Q: A tyrosine beside a lysine marks the site on our target, a type II toxin-antitoxin HicA family toxin from Bacillota. The binder is an antibody Fv.

Target: MRSYTIQKVIEILEKKGFSIEEPENNGVLHCIAPSYKEIKIKTDGVTHYFKVLTKYTTHFEKALEWAGVENLEDVA

Starting design: VH: EVQLEESGPELVKPGASVKISCKASGYTYTYPRYNWLRQKPGQGLEWIGWVNRYNRQLNEKFKDKATLTADTSSSIVYMHLSSLTSDDNAVYFCTRLGPKKIKIYWGEGTLLTVSS VL: DILMTQTPLSLPVSLGDQASISCRSSQSLLDSDGDNLLEWYLQKPGQSPTLLIYKASNRASGVPDRFSGSGSGTDFTLKISRVEAEDLGVYYCFQNYGSNRTFGAGTKLEVK

A model of the two together, with the target as the first chain:
Amino acid sequence: MRSYTIQKVIEILEKKGFSIEEPENNGVLHCIAPSYKEIKIKTDGVTHYFKVLTKYTTHFEKALEWAGVENLEDVA
Amino acid sequence: EVQLEESGPELVKPGASVKISCKASGYTYTYPRYNWLRQKPGQGLEWIGWVNRYNRQLNEKFKDKATLTADTSSSIVYMHLSSLTSDDNAVYFCTRLGPKKIKIYWGEGTLLTVSS
Amino acid sequence: DILMTQTPLSLPVSLGDQASISCRSSQSLLDSDGDNLLEWYLQKPGQSPTLLIYKASNRASGVPDRFSGSGSGTDFTLKISRVEAEDLGVYYCFQNYGSNRTFGAGTKLEVK
Repeated sequence: MRSYTIQKVIEILEKKGFSIEEPENNGVLHCIAPSYKEIKIKTDGVTHYFKVLTKYTTHFEKALEWAGVENLEDVA
Repeated sequence: EVQLEESGPELVKPGASVKISCKASGYTYTYPRYNWLRQKPGQGLEWIGWVNRYNRQLNEKFKDKATLTADTSSSIVYMHLSSLTSDDNAVYFCTRLGPKKIKIYWGEGTLLTVSS
Repeated sequence: DILMTQTPLSLPVSLGDQASISCRSSQSLLDSDGDNLLEWYLQKPGQSPTLLIYKASNRASGVPDRFSGSGSGTDFTLKISRVEAEDLGVYYCFQNYGSNRTFGAGTKLEVK
């Protein structure tokens, strides 16, 4: 399990083709893959909270797995 | 509301190259993925690829024809088309997913005419 | 490449009729999560296309509920329960499953 800055999280998601938006202007990022699978992210700057459908985690790699993102090795 | 502004029509000679741009306006703090497509006269749609500021995926059919790039400091993406022939005559569209809802925004299209 | 076959290629209707458009893929579009990566687009005369349906059955934002998508695997259908004048144009199915995304040839919905 690795610690990531929010900037690094955004970079990795974009490299995997996600569109990243903040539609409610409330600090929650909506990250949408080309397949329309979604990861929502809320951060306090230290801890990142990921939501995929109805499941929550603070582990980025787990969120990617739940969103069906291939090549989890590339998260490093 | 997001609007996509494509560069204007292009008239070029066979063998030339062209660079078409697509600029988003109205929402400047997001990181969208853009798609490029084309539609030949009287025909259907073809997907060329997608691009964002870090990566791209290209339809294998266009591997030697198109190069997709993005300006990392602005909301502009580009498509470079090379070795043009009349087979490349088409309207070229850029698209992106909207920021709030599942809705796709389309540019008005860039007409490319390759004349002999 | 995944071949997308639309039928019919032309569909003349009277306004108020139900319309049904078929799209078949040469291989399954069902991903490992159980989602069918099939989209429907409408291109009205003289306009850019617009998204109607994603993941086979989900309406895009602002799309009226008279549009419905169904099907799974290789066989998909778009239905319009009551055709209105604003629905006329060419309908395309699109697969977002393969690395090379492809469209069907289109179905022209027109007044008979």

How should I read the results?

A: Structures and binding outcomes alike are predictions, with no affinity measurements behind them. H: and L: mark the antibody's heavy and light chains, each numbered sequentially. Unprefixed residues, like that tyrosine, Tyr36, are the target's. Each variant is compared with the baseline, the best design so far.

Q: H:Leu97 rests against Ile32, and L:Tyr54 against Tyr36. How would you describe the impact of H:Leu97Arg with L:Tyr54Phe?

A: Negligible, by prediction, so the baseline stays. The arginine hydrogen-bonds to Tyr36, but the phenylalanine has no stable contact and L:Asp35 loses its salt bridge to Lys37. Gains and losses may cancel.

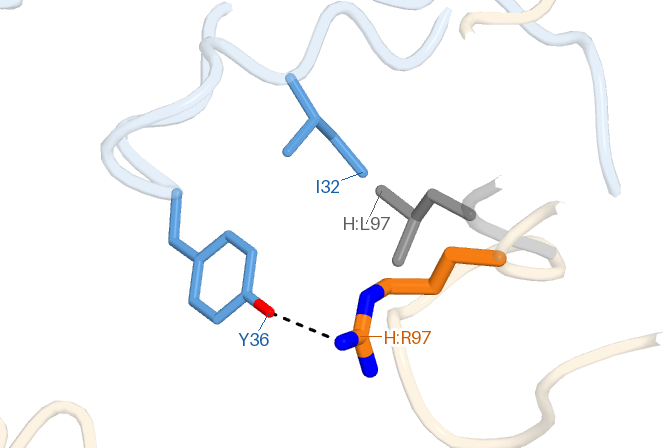
H:Leu97Arg near Ile32 and Tyr36, with the old side chain gray, the new one orange and target residues blue. Dashes in these pictures mark polar contacts in a single prediction; the description keeps to bonds found in a majority of the models.

Q: H:Ile104 grazes Tyr36, and L:Lys55 lies against it. Does H:Ile104His with L:Lys55Ile strengthen binding?

A: No, predicted binding gets weaker. The complex cannot be placed reliably, so contacts offer no explanation.

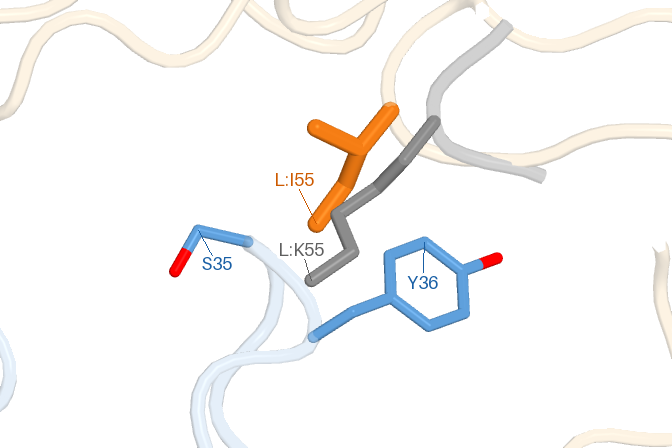
L:Lys55Ile near Ser35 and Tyr36.

Q: H:Tyr31 touches Ile10, Glu14 and Ile20, while H:Pro32 skims Ser19 and Glu21. Is binding stronger or weaker with H:Tyr31Arg and H:Pro32Ser?

A: Stronger, as modelled, and this becomes the baseline. The arginine gives up Ile10 but keeps the other contacts, including a backbone hydrogen bond with Ile20. The serine hydrogen-bonds to Glu21. A positive charge and a hydroxyl plausibly suit this acidic patch, though neither is tested alone.

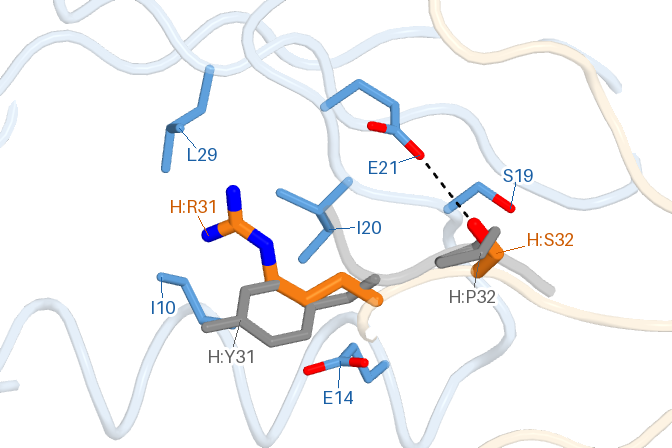
H:Tyr31Arg and H:Pro32Ser near Glu14, Ile20 and Glu21.

Q: H:Asn55 hydrogen-bonds to the Lys15 backbone, and H:Pro99 touches Glu21. Does H:Asn55Tyr with H:Pro99Val strengthen or weaken the complex?

A: It is predicted to weaken it. The valine reaches Ser19, Glu21, His30 and Ile32, but the tyrosine merely leans on Lys15, and H:Ser32 trades Glu21 for Ser19. The extra packing may not repay the lost hydrogen bonds.

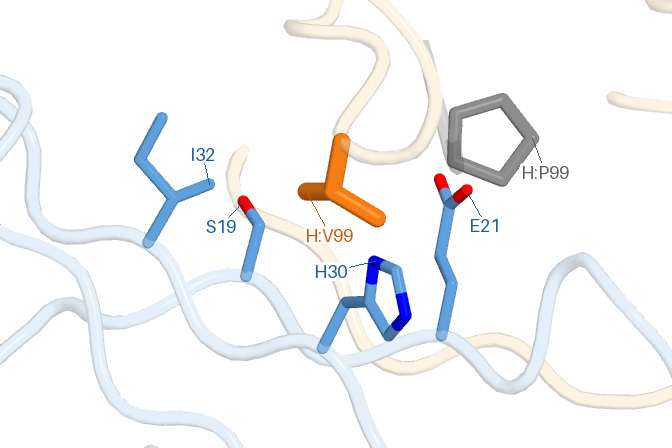
H:Pro99Val near Ser19, Glu21, His30 and Ile32, with the old binder laid onto the new pose.

Q: H:Leu97 contacts Ile32, and L:Asp35 forms a salt bridge with Lys37. What's the outcome of H:Leu97Asn with L:Asp35Trp?

A: A large predicted reduction, with no trustworthy pose. Removing both a hydrophobic contact and a charge pair is a possible cause.

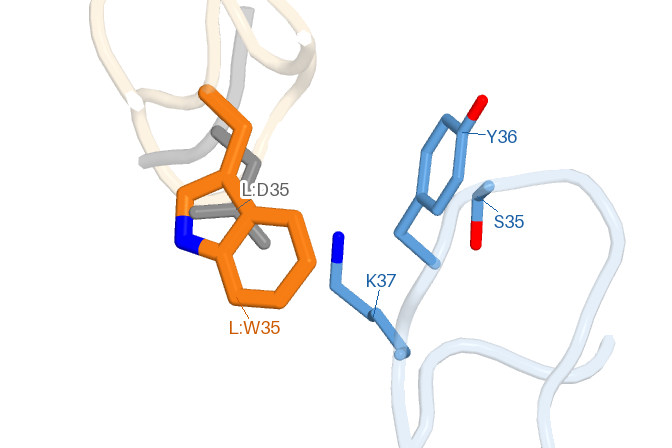
L:Asp35Trp near Ser35, Tyr36 and Lys37.

Q: L:Glu39 and L:Lys55 both sit against Tyr36. What impact does L:Glu39Tyr with L:Lys55Asn have?

A: Strongly negative, the predictions suggest. The pose is too uncertain to read contacts from or to blame either mutation.

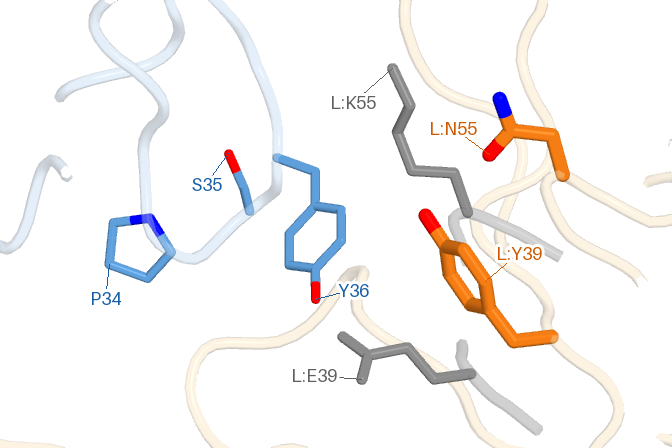
L:Glu39Tyr and L:Lys55Asn near Pro34, Ser35 and Tyr36.

Q: H:Tyr27 brushes Glu21, and L:Glu39 meets Tyr36. Does H:Tyr27Asp with L:Glu39Leu strengthen binding?

A: No, computed binding gets much weaker. The leucine still meets Tyr36, but the aspartate finds no steady partner, and Glu21 loses its bonds to H:Ser32 and H:Arg96. An added acid may be unwelcome near Glu21, though the leucine could also be responsible.

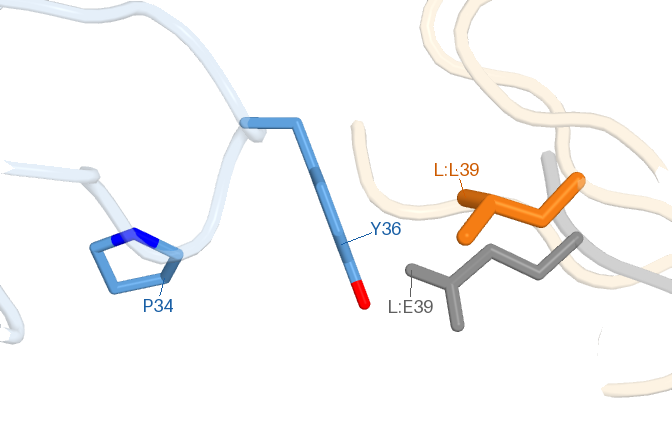
L:Glu39Leu near Pro34 and Tyr36.

Q: Is binding stronger or weaker with L:Glu39Ser alone, at that same Tyr36 contact?

A: Weaker, by prediction. Serine hardly reaches the ring, and it lacks the glutamate's charge. Either loss could matter.

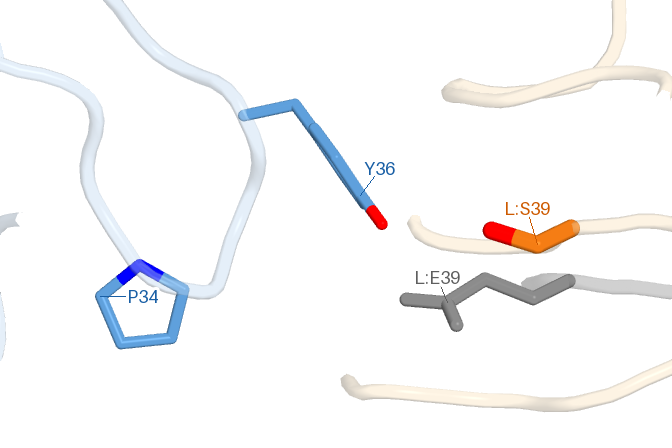
L:Glu39Ser near Pro34 and Tyr36.

Q: H:Arg33 touches Pro34 and hydrogen-bonds to the Gly17 backbone, while its own backbone bonds to Ser19. Does H:Arg33Pro strengthen or weaken the complex?

A: It strengthens the modelled complex and joins the baseline. Proline gives up those bonds and nestles against Gly17 and Ser19, while H:Thr30 replaces H:Ser32 in bonding to Glu21. The compact, rigid ring may hold the loop in a shape that fits this surface.

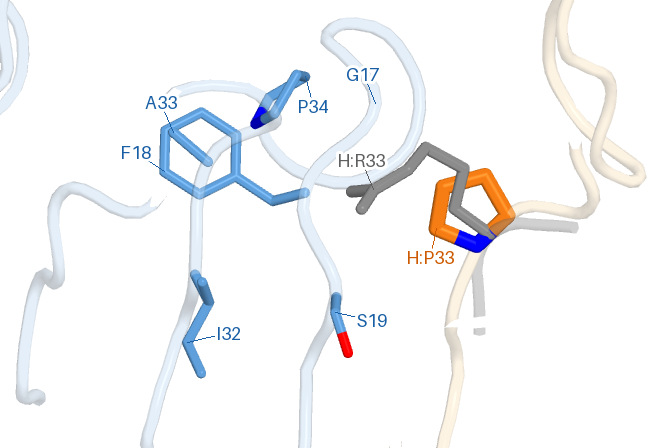
H:Arg33Pro near Gly17, Ser19 and Pro34.

Q: L:Glu39 borders Tyr36, and L:Asn96 hydrogen-bonds to the Pro34 backbone. What comes of L:Glu39Arg with L:Asn96Leu?

A: A reduction in expected binding. The arginine takes over the bond to Pro34, which the leucine can only lean on, and both position L:39 and H:Ile102 lose Tyr36. Leaving that ring less covered may be the cost.

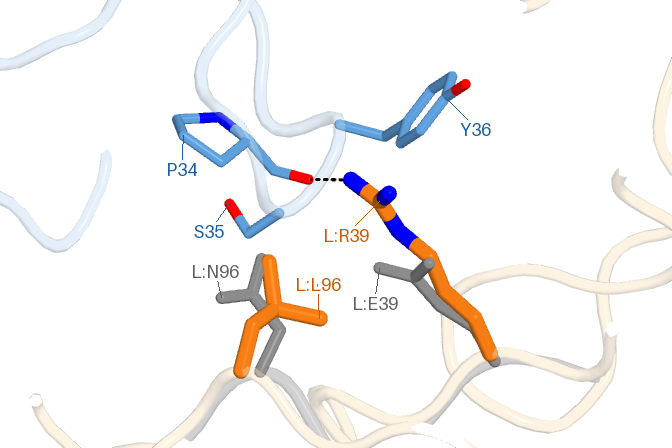
L:Asn96Leu and L:Glu39Arg near Pro34, Ser35 and Tyr36.

Q: L:Asp33 pairs with Lys37 and bonds to the Gly68 backbone, while L:Asn58 has no lasting contact. How would you describe the impact of L:Asp33Gln with L:Asn58Ser?

A: Positive, by prediction, and both enter the baseline. The glutamine touches Lys37 and Trp66 and hydrogen-bonds to the Glu65 backbone, while the serine stays clear of the target. Elsewhere, Glu22 gains a salt bridge with H:Arg31 and a backbone bond with H:Tyr29. Glutamine's reach may help, with L:Asp31 and L:Asp35 still pairing with Lys37, but its effect is not isolated.

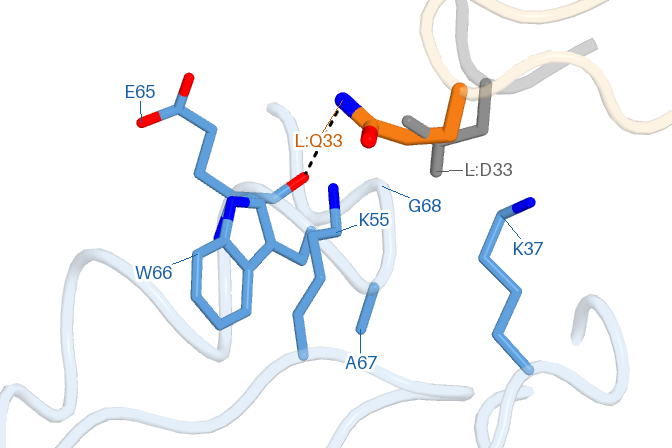
L:Asp33Gln near Lys37, Glu65, Trp66 and Gly68.

Q: H:Tyr29 has that backbone bond with Glu22, and H:Thr30 hydrogen-bonds to Glu21. Does H:Tyr29Arg with H:Thr30Val strengthen binding?

A: No, predicted binding stays about the same, and the baseline stands. The arginine keeps the backbone bond and reaches Glu24. Valine lacks a hydroxyl but still touches Glu21, so that hydrogen bond seems dispensable here.

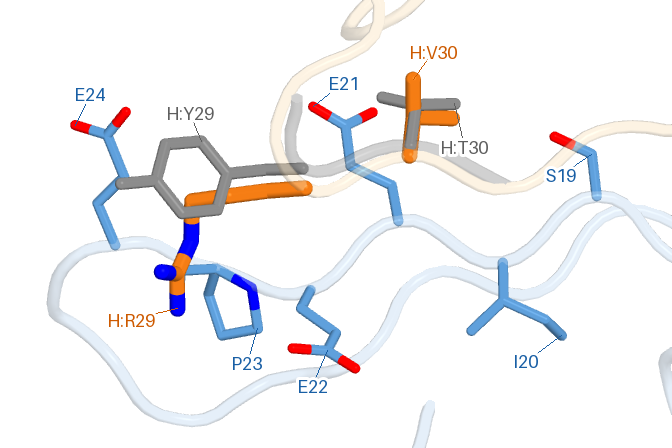
H:Tyr29Arg and H:Thr30Val near Glu21, Glu22 and Glu24.

Q: With H:Tyr29 bonded to Glu22 and L:Tyr54 against Tyr36, does H:Tyr29Phe plus L:Tyr54His make binding stronger or weaker?

A: Much weaker, as computed. The histidine keeps Tyr36, but the phenylalanine disengages and H:Arg31 loses its salt bridge to Glu22. Losing hold of Glu22 may explain it, though the histidine could contribute.

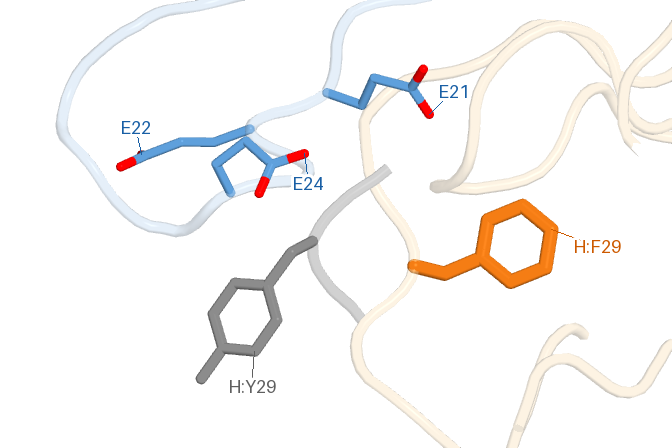
H:Tyr29Phe near Glu21, Glu22 and Glu24.

Q: H:Asn52 hydrogen-bonds to the Glu14 backbone, and H:Ile104 just reaches Tyr36. Does H:Asn52Phe with H:Ile104Leu strengthen or weaken the complex?

A: Neither, in the prediction, so the baseline is unchanged. Both new side chains only graze those partners. Contacts with Glu11, Glu14 and Lys16 are lost, perhaps offset by H:Leu97 gaining Tyr36 and H:Ile102 gaining Ile32.

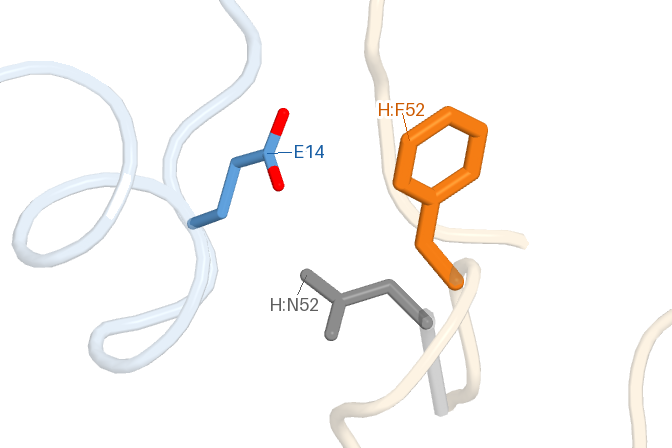
H:Asn52Phe near Glu14.

Q: L:Glu39 lies against Tyr36. What's the outcome of L:Glu39Gln?

A: A large predicted reduction. Glutamine is nearly the same shape and still touches Tyr36, yet H:Ile102 loses that ring, and H:Tyr29 and H:Arg31 lose their bonds to Glu22. The negative charge itself seems to matter, though the local contacts do not show why.

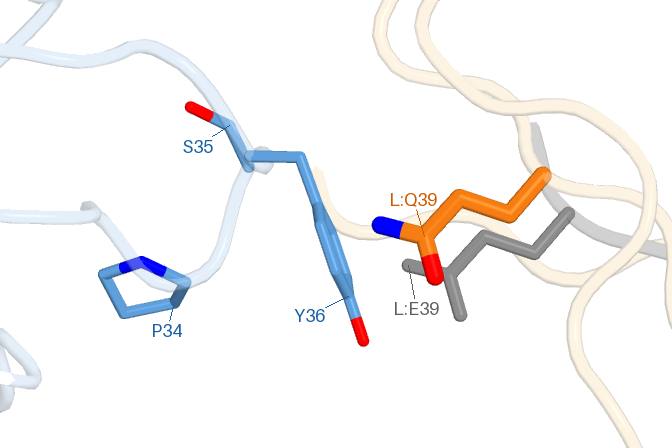
L:Glu39Gln near Pro34, Ser35 and Tyr36.

Q: H:Tyr29 holds Glu22 backbone to backbone. What impact does H:Tyr29Arg have alone?

A: Negligible predicted impact, so it is not kept. The arginine retains that bond, adds one to the Pro23 backbone and touches Glu24. These additions at the rim apparently bring little.

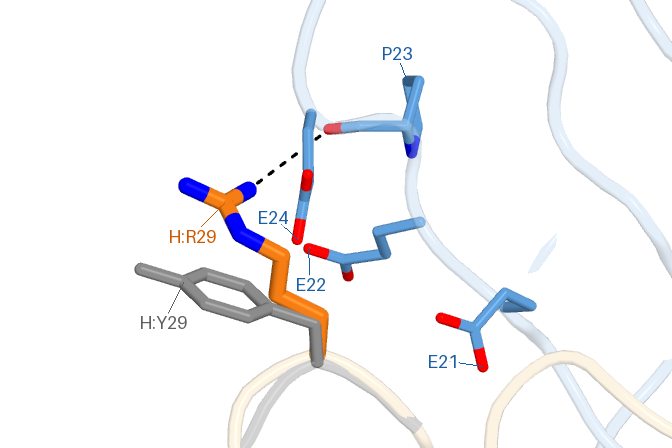
H:Tyr29Arg near Glu22, Pro23 and Glu24.

Q: Which design is best overall?

A: The one carrying H:Tyr31Arg, H:Pro32Ser, H:Arg33Pro, L:Asp33Gln and L:Asn58Ser. It is predicted to bind far better than the start, with a confidently modelled interface.

Final design: VH: EVQLEESGPELVKPGASVKISCKASGYTYTRSPYNWLRQKPGQGLEWIGWVNRYNRQLNEKFKDKATLTADTSSSIVYMHLSSLTSDDNAVYFCTRLGPKKIKIYWGEGTLLTVSS VL: DILMTQTPLSLPVSLGDQASISCRSSQSLLDSQGDNLLEWYLQKPGQSPTLLIYKASSRASGVPDRFSGSGSGTDFTLKISRVEAEDLGVYYCFQNYGSNRTFGAGTKLEVK

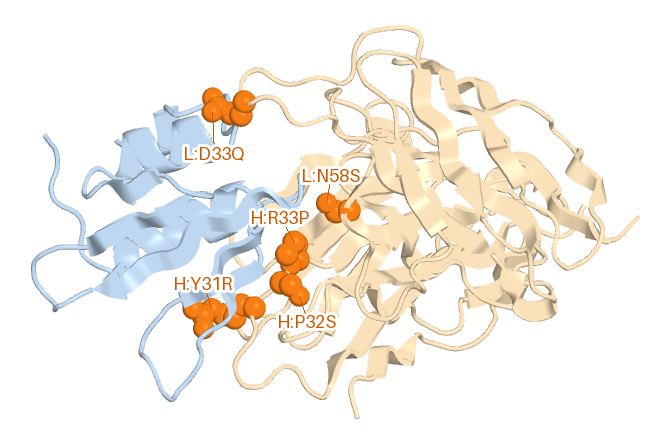
The final complex, with the target pale blue, the binder pale orange and side chains that differ from the start as orange spheres.

Q: What does this target want from a binder?

A: Along the stretch from Glu14 to Glu22, the predictions favor arginine at H:31 bridging both glutamates, followed by a small serine and a proline against Ser19 and Gly17. Backbone bonds to Ile20 and Glu22 hold that loop, and H:29 accepts tyrosine or arginine. H:Asn55 bonds to Lys15, and hydrophobic H:Leu97 covers Ile32.

On the light chain, they favor surrounding Tyr36 with L:Glu39, L:Tyr54 and L:Lys55, helped by H:Ile102, while L:Asn96 bonds to Pro34. Lys37 takes aspartates at L:31 and L:35, with a neutral glutamine at L:33 reaching Trp66.

Above all, avoid replacing L:Glu39, since every variant that does so has weaker predicted binding, even with glutamine. Changes at L:Lys55, L:Asp35 and H:Asn55 also look risky, though they appear only alongside other mutations.